Mutating a minibinder against a WYL domain-containing protein

The target is a WYL domain-containing protein from Isoalcanivorax pacificus.

Target sequence: MVHAREDLACSFESLAVCELNTEVLRPILQARREGKRVDIQYASLSSPEPEYRVIQPHTVVHSAYRWHVRVWCEKNGEFRDFVLSKISESTGITLPATHCANQNEAWNASVTLTLIPAPGLSRAQKAVIAGDYGLKNMQLSIPTRGALVSYVLQQLRVDSSPRERSPEAQQVVVKNRDKVARWLIDAG

Starting binder: MIEEALARIRALAEKNGVPPFDLENPGQSKKERKALIKIRLEFLRKVQRIEDEDDEEERRRRRRRR

Backbone model:
């Protein structure tokens, strides 16, 4: 639907278009602001039948080209993210939330990702990668939150899965993988 | 100019509880960064509009009760 846009439009506008239903979003934002709960209907590729669950939202995040809400999920008894565009219904619940952002360990953990060119690359290839990623002294350090590690790696096209992909496909790898491993969650 | 846009995004993000992290990702191209700034501004304006509508509705309810 975007026609008269300039050179920015075709690539980034197709990536950027995220149509969020205001009536779904409103109860979630209200619950976050008021410290209350919300009942949502959610479906994903791994669980395509819509299911209801009560959540206690604390933060809205844009990462990996999608908007997420970070919540305490009462069904699972854990903090997790839900993709806002996959929520089909939301209904506010007047009960006060029992969990908040300061209890979310992953959200409050400070970590630094250290990225380097893949070791199997030639010197010339590493120089190209250094230019492309803006590496200094052949590395890039990104301070972030534990909860955001997987999203940052996904956005940079770095293997974020618990198991290693084919090494030939990797341009950049995590140098300090041991120190950030607990935050490397396969986000299916 | 770009610093002004970033400051505005940070202010809106803080007001609405949205972390501004993506703006500090140095692995992004300049074109990609500009697109993400636009997306974030559009979303934050939508959030602000929802909050404004909710505030207006609450004020109407108070006047009707009085």
């Amino acid at each position: 639907m975007v026609h008269a846009r300039e050179d920015l439009a075709c690539s980034f506008e197709s990536l950027a278009v995220c149509e969020l239903n205001t009536e779904v979003l409103r109860p979630i934002l209200q619950a976050r602001r008021e410290g209350k709960r919300v009942d949502i209907q959610y479906a994903s590729l791994s669980s395509p039948e819509p299911e209801y669950r009560v959540i206690q939202p604390h933060t809205v995040v844009h990462s990996a080209y999608r908007w997420h809400v970070r919540v305490w999920c009462e069904k699972n008894g854990e903090f997790r993210d839900f993709v806002l565009s996959k929520i089909s219904e939301s209904t506010g619940i007047t009960l006060p939330a029992t969990h908040c952002a300061n209890q979310n360990e992953a959200w409050n953990a400070s970590v630094t990702l250290t990225l380097i060119p893949a070791p199997g690359l030639s010197r010339a290839q590493k120089a190209v990668i250094a230019g492309d990623y803006g590496l200094k002294n052949m590395q890039l350090s990104i301070p972030t939150r534990g909860a955001l590690v997987s999203y940052v790696l996904q956005q940079l096209r770095v293997d974020s899965s618990p198991r290693e992909r084919s090494p030939e496909a990797q341009q950049v790898v995590v140098k300090n993988r041991d120190k950030v491993a607990r935050w490397l969650i396969d986000a299916g | 100019m770009i610093e002004e846009a970033l400051a505005r995004i940070r202010a809106l993000a803080e007001k609405n509880g949205v972390p501004p992290f993506d703006l500090e990702n140095p692995g992004q191209s300049k074109k990609e960064r500009k697109a993400l700034i636009k997306i974030r501004l559009e979303f934050l304006r939508k959030v602000q509009r929802i909050e404004d509508e909710d505030d207006e509705e609450e004020r109407r309810r108070r006047r009707r009760r009085r």

All structures and effects on binding described here are computed predictions, not laboratory measurements.

S29D+E51I is predicted to be tolerated, and the starting binder remains the working design. Loop position 29 has no stable target contact with either side chain. In helix 2, isoleucine keeps E51's packing against target R33 but cannot keep its salt bridge. Binder N16 also loses a backbone hydrogen bond to target R32, with no evident net cost.

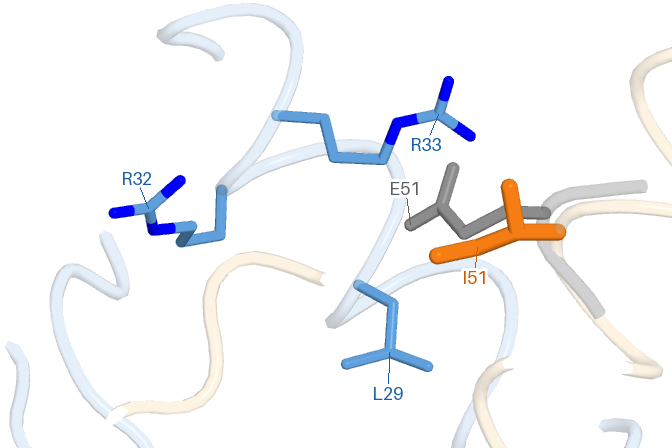
E51I beside target L29, R32 and R33, with the old side chain gray, the new one orange and target residues blue. These views use one predicted model apiece and draw its polar contacts as dashes; only those that persist from model to model count as bonds in the text.

L36I+F43S, both in helix 2, is predicted to bind worse and is dropped. L36 only grazes the target, whereas F43 nestles against target L20, V60 and W67. The variant has no reliable bound arrangement. A small polar serine probably leaves that hydrophobic patch uncovered, though the two mutations are not tested separately.

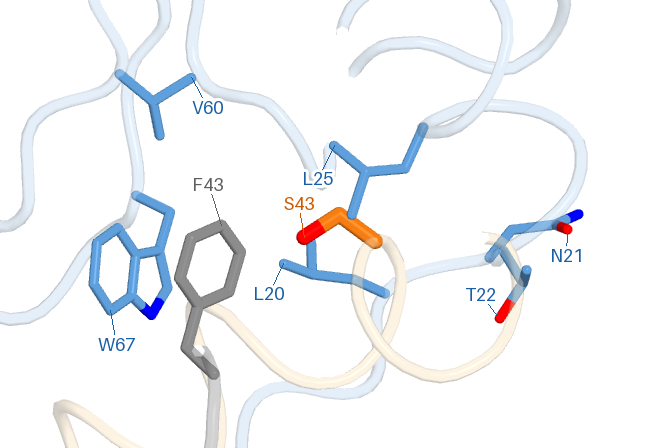
F43S overlaid on the earlier pose, near target L20, L25, V60 and W67.

K46F underperforms in silico and is set aside. This helix 2 lysine hydrogen-bonds to target T22 and the backbone of target L20. With phenylalanine, the binder's placement becomes uncertain, perhaps because a rigid, bulky ring fits poorly against these polar groups.

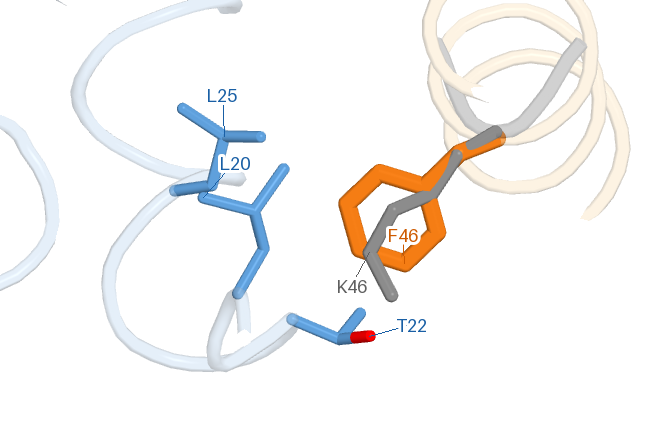
K46F beside target L20, T22 and L25.

K31Y leaves predicted binding about the same and is not kept. The helix 2 lysine only brushes target L8 and F12, while tyrosine rests against both. Closer contact with this patch brings no evident benefit.

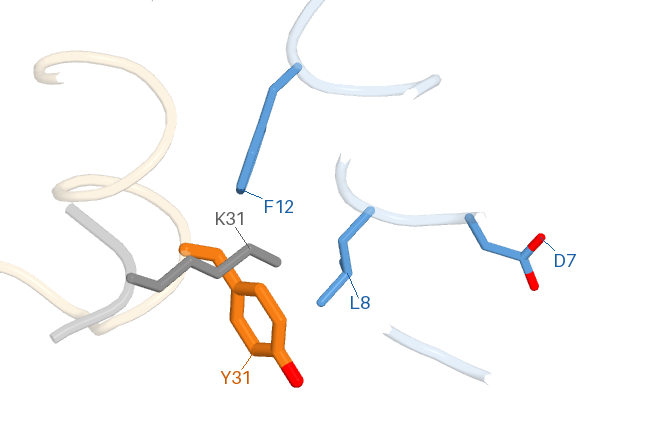
K31Y with target D7, L8 and F12.

For K46A+E51R, the predicted effect is neutral, so the working design stands. Alanine gives up the hydrogen bonds to target L20 and T22, and arginine loses contact with the like-charged target R33. Since the lysine's bonds appear dispensable here, the trouble with K46F more likely comes from the ring itself.

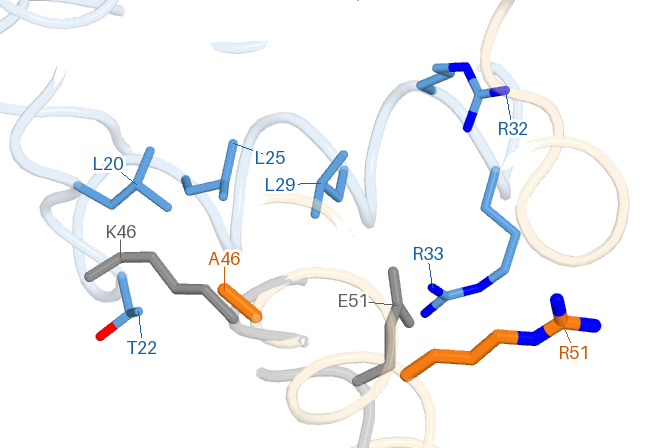
K46A+E51R with target L20, T22, R32 and R33.

A35R+E42P outperforms in silico and becomes the working design. Neither new helix 2 residue holds a stable contact, and A35's packing against target F12 disappears. Elsewhere, binder F21, R40 and L44 gain contacts with target L148, H62 and W67, respectively, while binder K46 loses its hydrogen bond to target T22. The binder seems to settle differently, possibly because proline distorts the helix, but neither mutation can be credited alone.

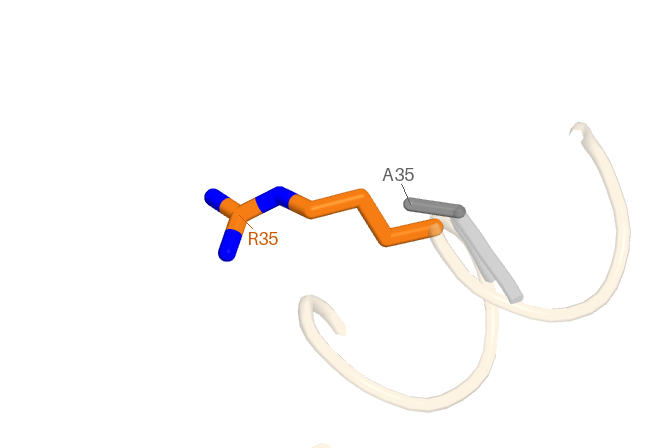
A35R with the old binder overlaid on the new pose and no target residue near enough to draw.

With N25I+K46V, predicted binding is stronger, and both mutations are carried forward. In the loop, N25 touches target L156, and isoleucine reaches target V152 as well. Valine at 46 loses the hydrogen bond to the target L20 backbone and only skims target T22 and L25. The better hydrophobic match at 25 is a plausible cause, though it is not isolated.

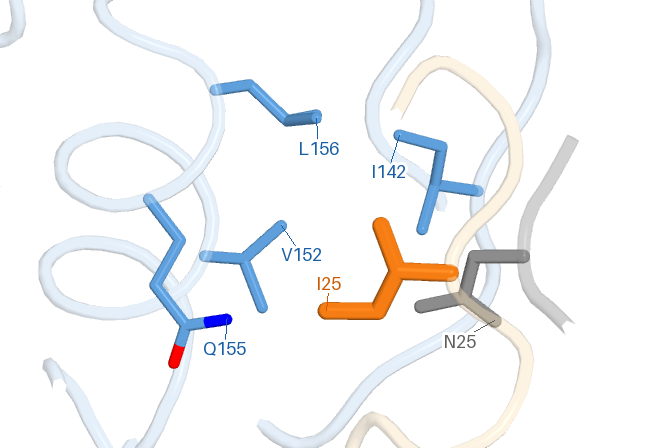
N25I near target I142, V152, Q155 and L156, with the old binder overlaid on the new pose.

V46Q is predicted to be advantageous and joins the working design. Where valine hardly reaches, glutamine lies against target E19 and L25 and hydrogen-bonds to target T22 and the L20 backbone. Binder R49 also gains a salt bridge to target E19. A flexible, neutral amide seems to suit this polar spot, even though earlier variants manage without these bonds.

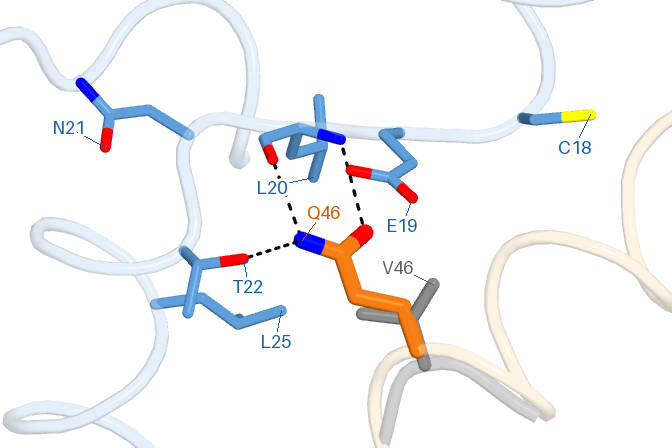
V46Q among target E19, L20, T22 and L25.

I25S+E32Q has a negative predicted effect and is discarded. Serine loses the loop's hydrophobic contacts with target I142, V152 and L156. In helix 2, E32 by now forms a salt bridge with target R157, which uncharged glutamine cannot retain. Either loss could explain the result.

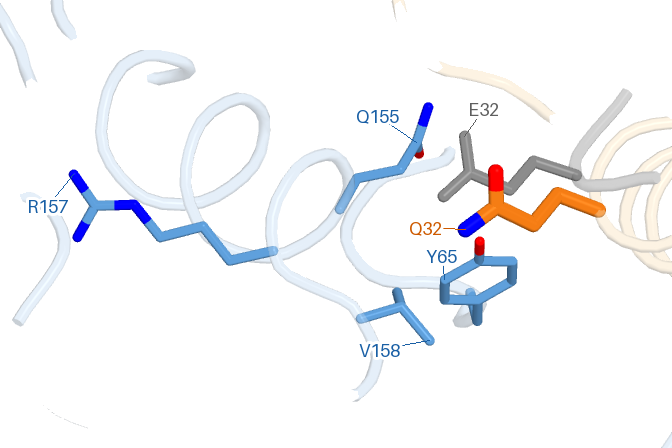
E32Q near target Y65, R157 and V158.

G17D+F21D makes little difference to predicted binding and is not adopted. Loop position 17 keeps its backbone hydrogen bond to target R32. Further along the loop, position 21 trades packing against target V61 and L148 for a salt bridge to target R145, which may compensate. Binder E32 also switches partners, from target R157 to Y65.

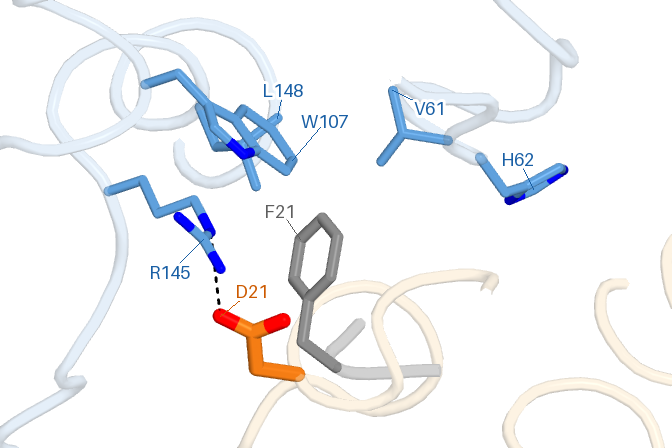
F21D beside target V61, R145 and L148.

I50P is predicted to be severely damaging and is rejected. I50, in helix 2, sits against target T22, L25, R26 and L29, and no dependable complex emerges with proline. The mutation probably both strips away that packing and disrupts the helix, since proline lacks the backbone NH used in helical hydrogen bonds.

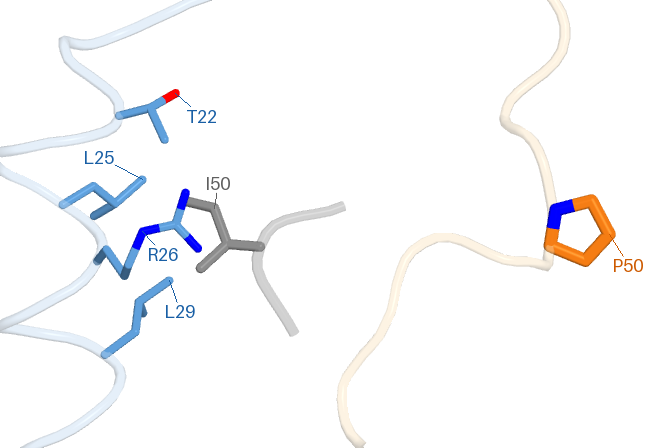
I50P overlaid on the earlier pose, with target T22, L25, R26 and L29.

With P26E+G27L, predicted binding is far weaker, and the working design is unchanged. In the loop, P26 rests on target L140 and I142, while G27 makes only glancing contact. The variant cannot be placed with confidence. A charge beside hydrophobic residues may be costly, and replacing both proline and glycine may also change how the loop turns.

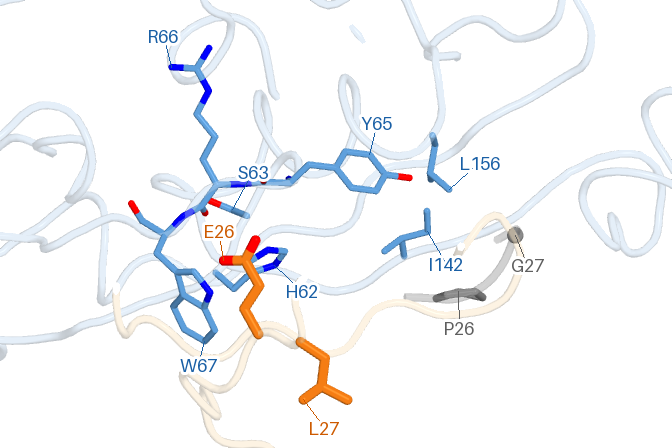
P26E+G27L overlaid on the earlier pose, with target H62, Y65, W67, I142 and L156.

F21L+L36F underperforms in silico and is not retained. Leucine at 21 keeps target L148 but exchanges target V61 for V152. Phenylalanine at 36 loses the leucine's contact with target Y65, as does neighboring binder R35. Because an earlier variant tolerates losing the F21 ring, position 36 is a reasonable suspect, although leucine at 21 also lacks the aspartate's salt bridge.

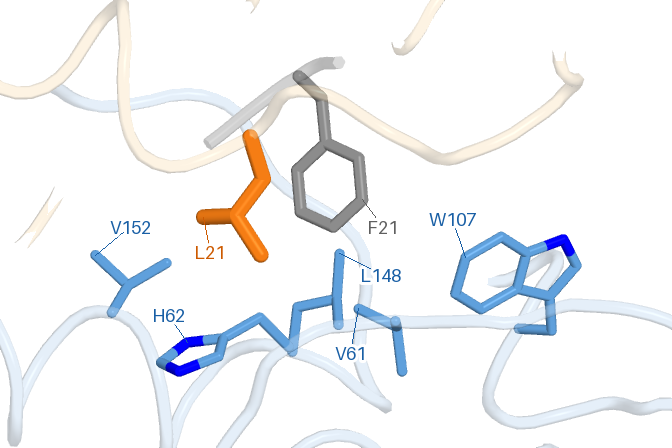
F21L near target V61, L148 and V152.

I39N is predicted to bind worse, so isoleucine stays. This helix 2 residue leans on target H62, whereas asparagine only brushes target F12 and W67. Contacts from binder P19 to target W107 and binder L44 to target W67 also vanish. A polar amide is probably a poorer partner for this aromatic surface.

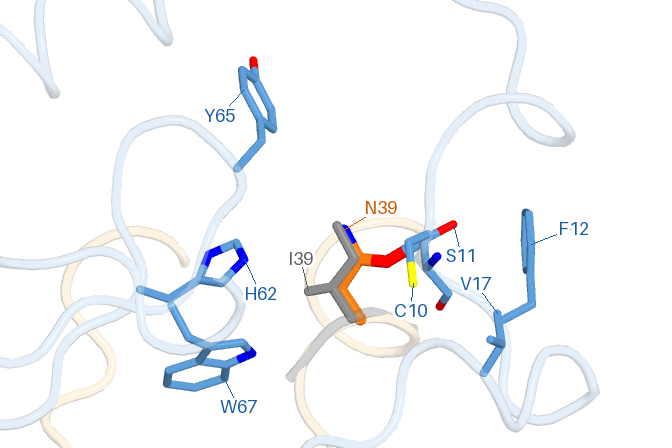
I39N among target F12, H62, Y65 and W67.

The predicted effect of G17V is negative, and it is dropped. Valine lies against target R32 but loses glycine's backbone hydrogen bond to it, and binder E51 loses its salt bridge to the same arginine. New contacts elsewhere, including binder V18 with target V60, apparently do not compensate. Aspartate preserves the backbone bond, so the problem may be valine's branching close to the backbone.

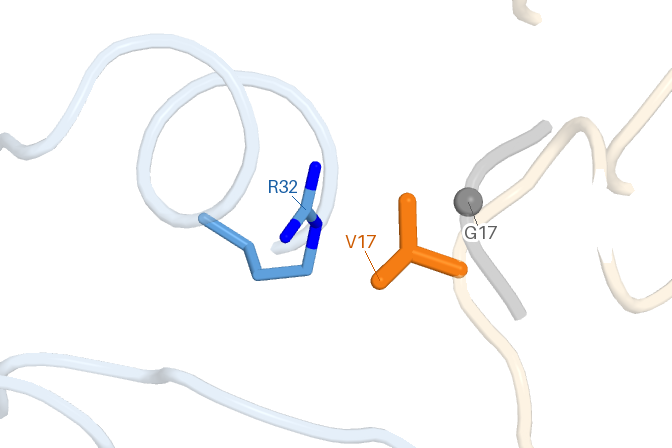
G17V beside target R32.

R40F is predicted to bind better and enters the working design. The helix 2 arginine contacts target H62 and W67, with a hydrogen bond to H62. Phenylalanine gives up that bond but keeps both partners, and an aromatic ring may suit them better. In the loop, F21 gains target Y151, and I25 and Q28 gain target Q155. These gains may outweigh the packing lost at binder P19, L36 and L44.

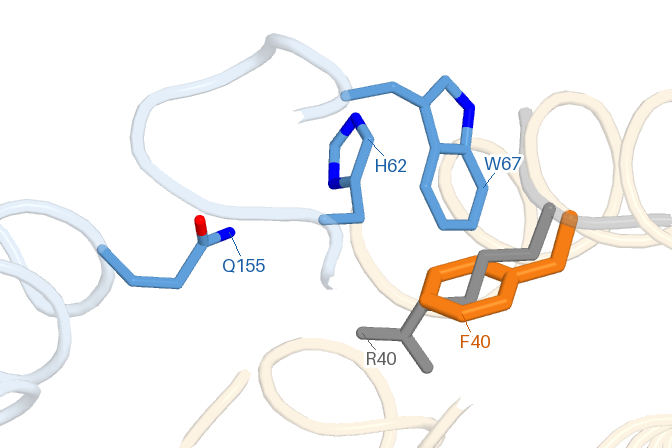
R40F with target H62, W67 and Q155.

The best design overall carries N25I+A35R+R40F+E42P+K46Q. It is predicted to bind far better than the starting binder, and its interface is modelled with confidence.

Final binder: MIEEALARIRALAEKNGVPPFDLEIPGQSKKERKRLIKIFLPFLRQVQRIEDEDDEEERRRRRRRR

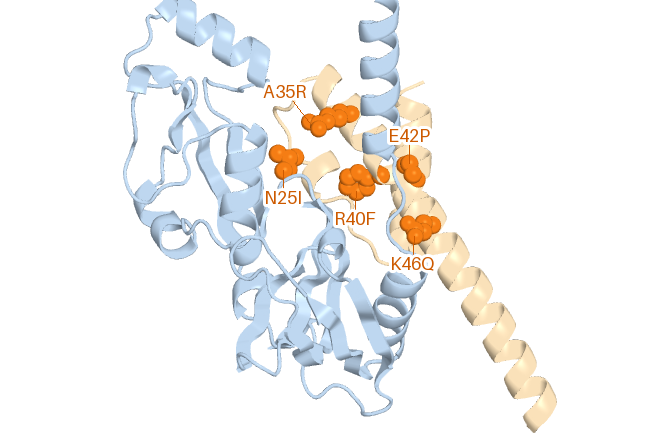
The final complex, with the target pale blue, the binder pale orange and side chains that differ from the start as orange spheres.

The predictions favor a hydrophobic face on binder helix 2: I39 and F40 against target H62 and W67, F43 against target L20, L25, V60, W67 and L84, and I50 against target L25 and L29. They also favor nonpolar loop residues, with binder I25 on target V152 and L156 and binder P26 on target L140 and I142. Binder F21 covers the area around target L148, although an aspartate reaching target R145 is tolerated in one paired variant.

Polar contacts border this packing. Glutamine is favored over valine at binder position 46, where it bonds to target T22 and the L20 backbone, and position 17 fares better when its backbone still bonds to target R32. Binder E51, E53 and D54 meet the target's basic patch of R26, R32 and R33, though E51 appears replaceable in the starting design.

The predictions argue against proline at binder position 50, phenylalanine at 46, valine at 17 and asparagine at 39. With less certainty, because the evidence comes from paired mutations, they also argue against polar replacements at 25 and 43 and against disturbing P26 and G27.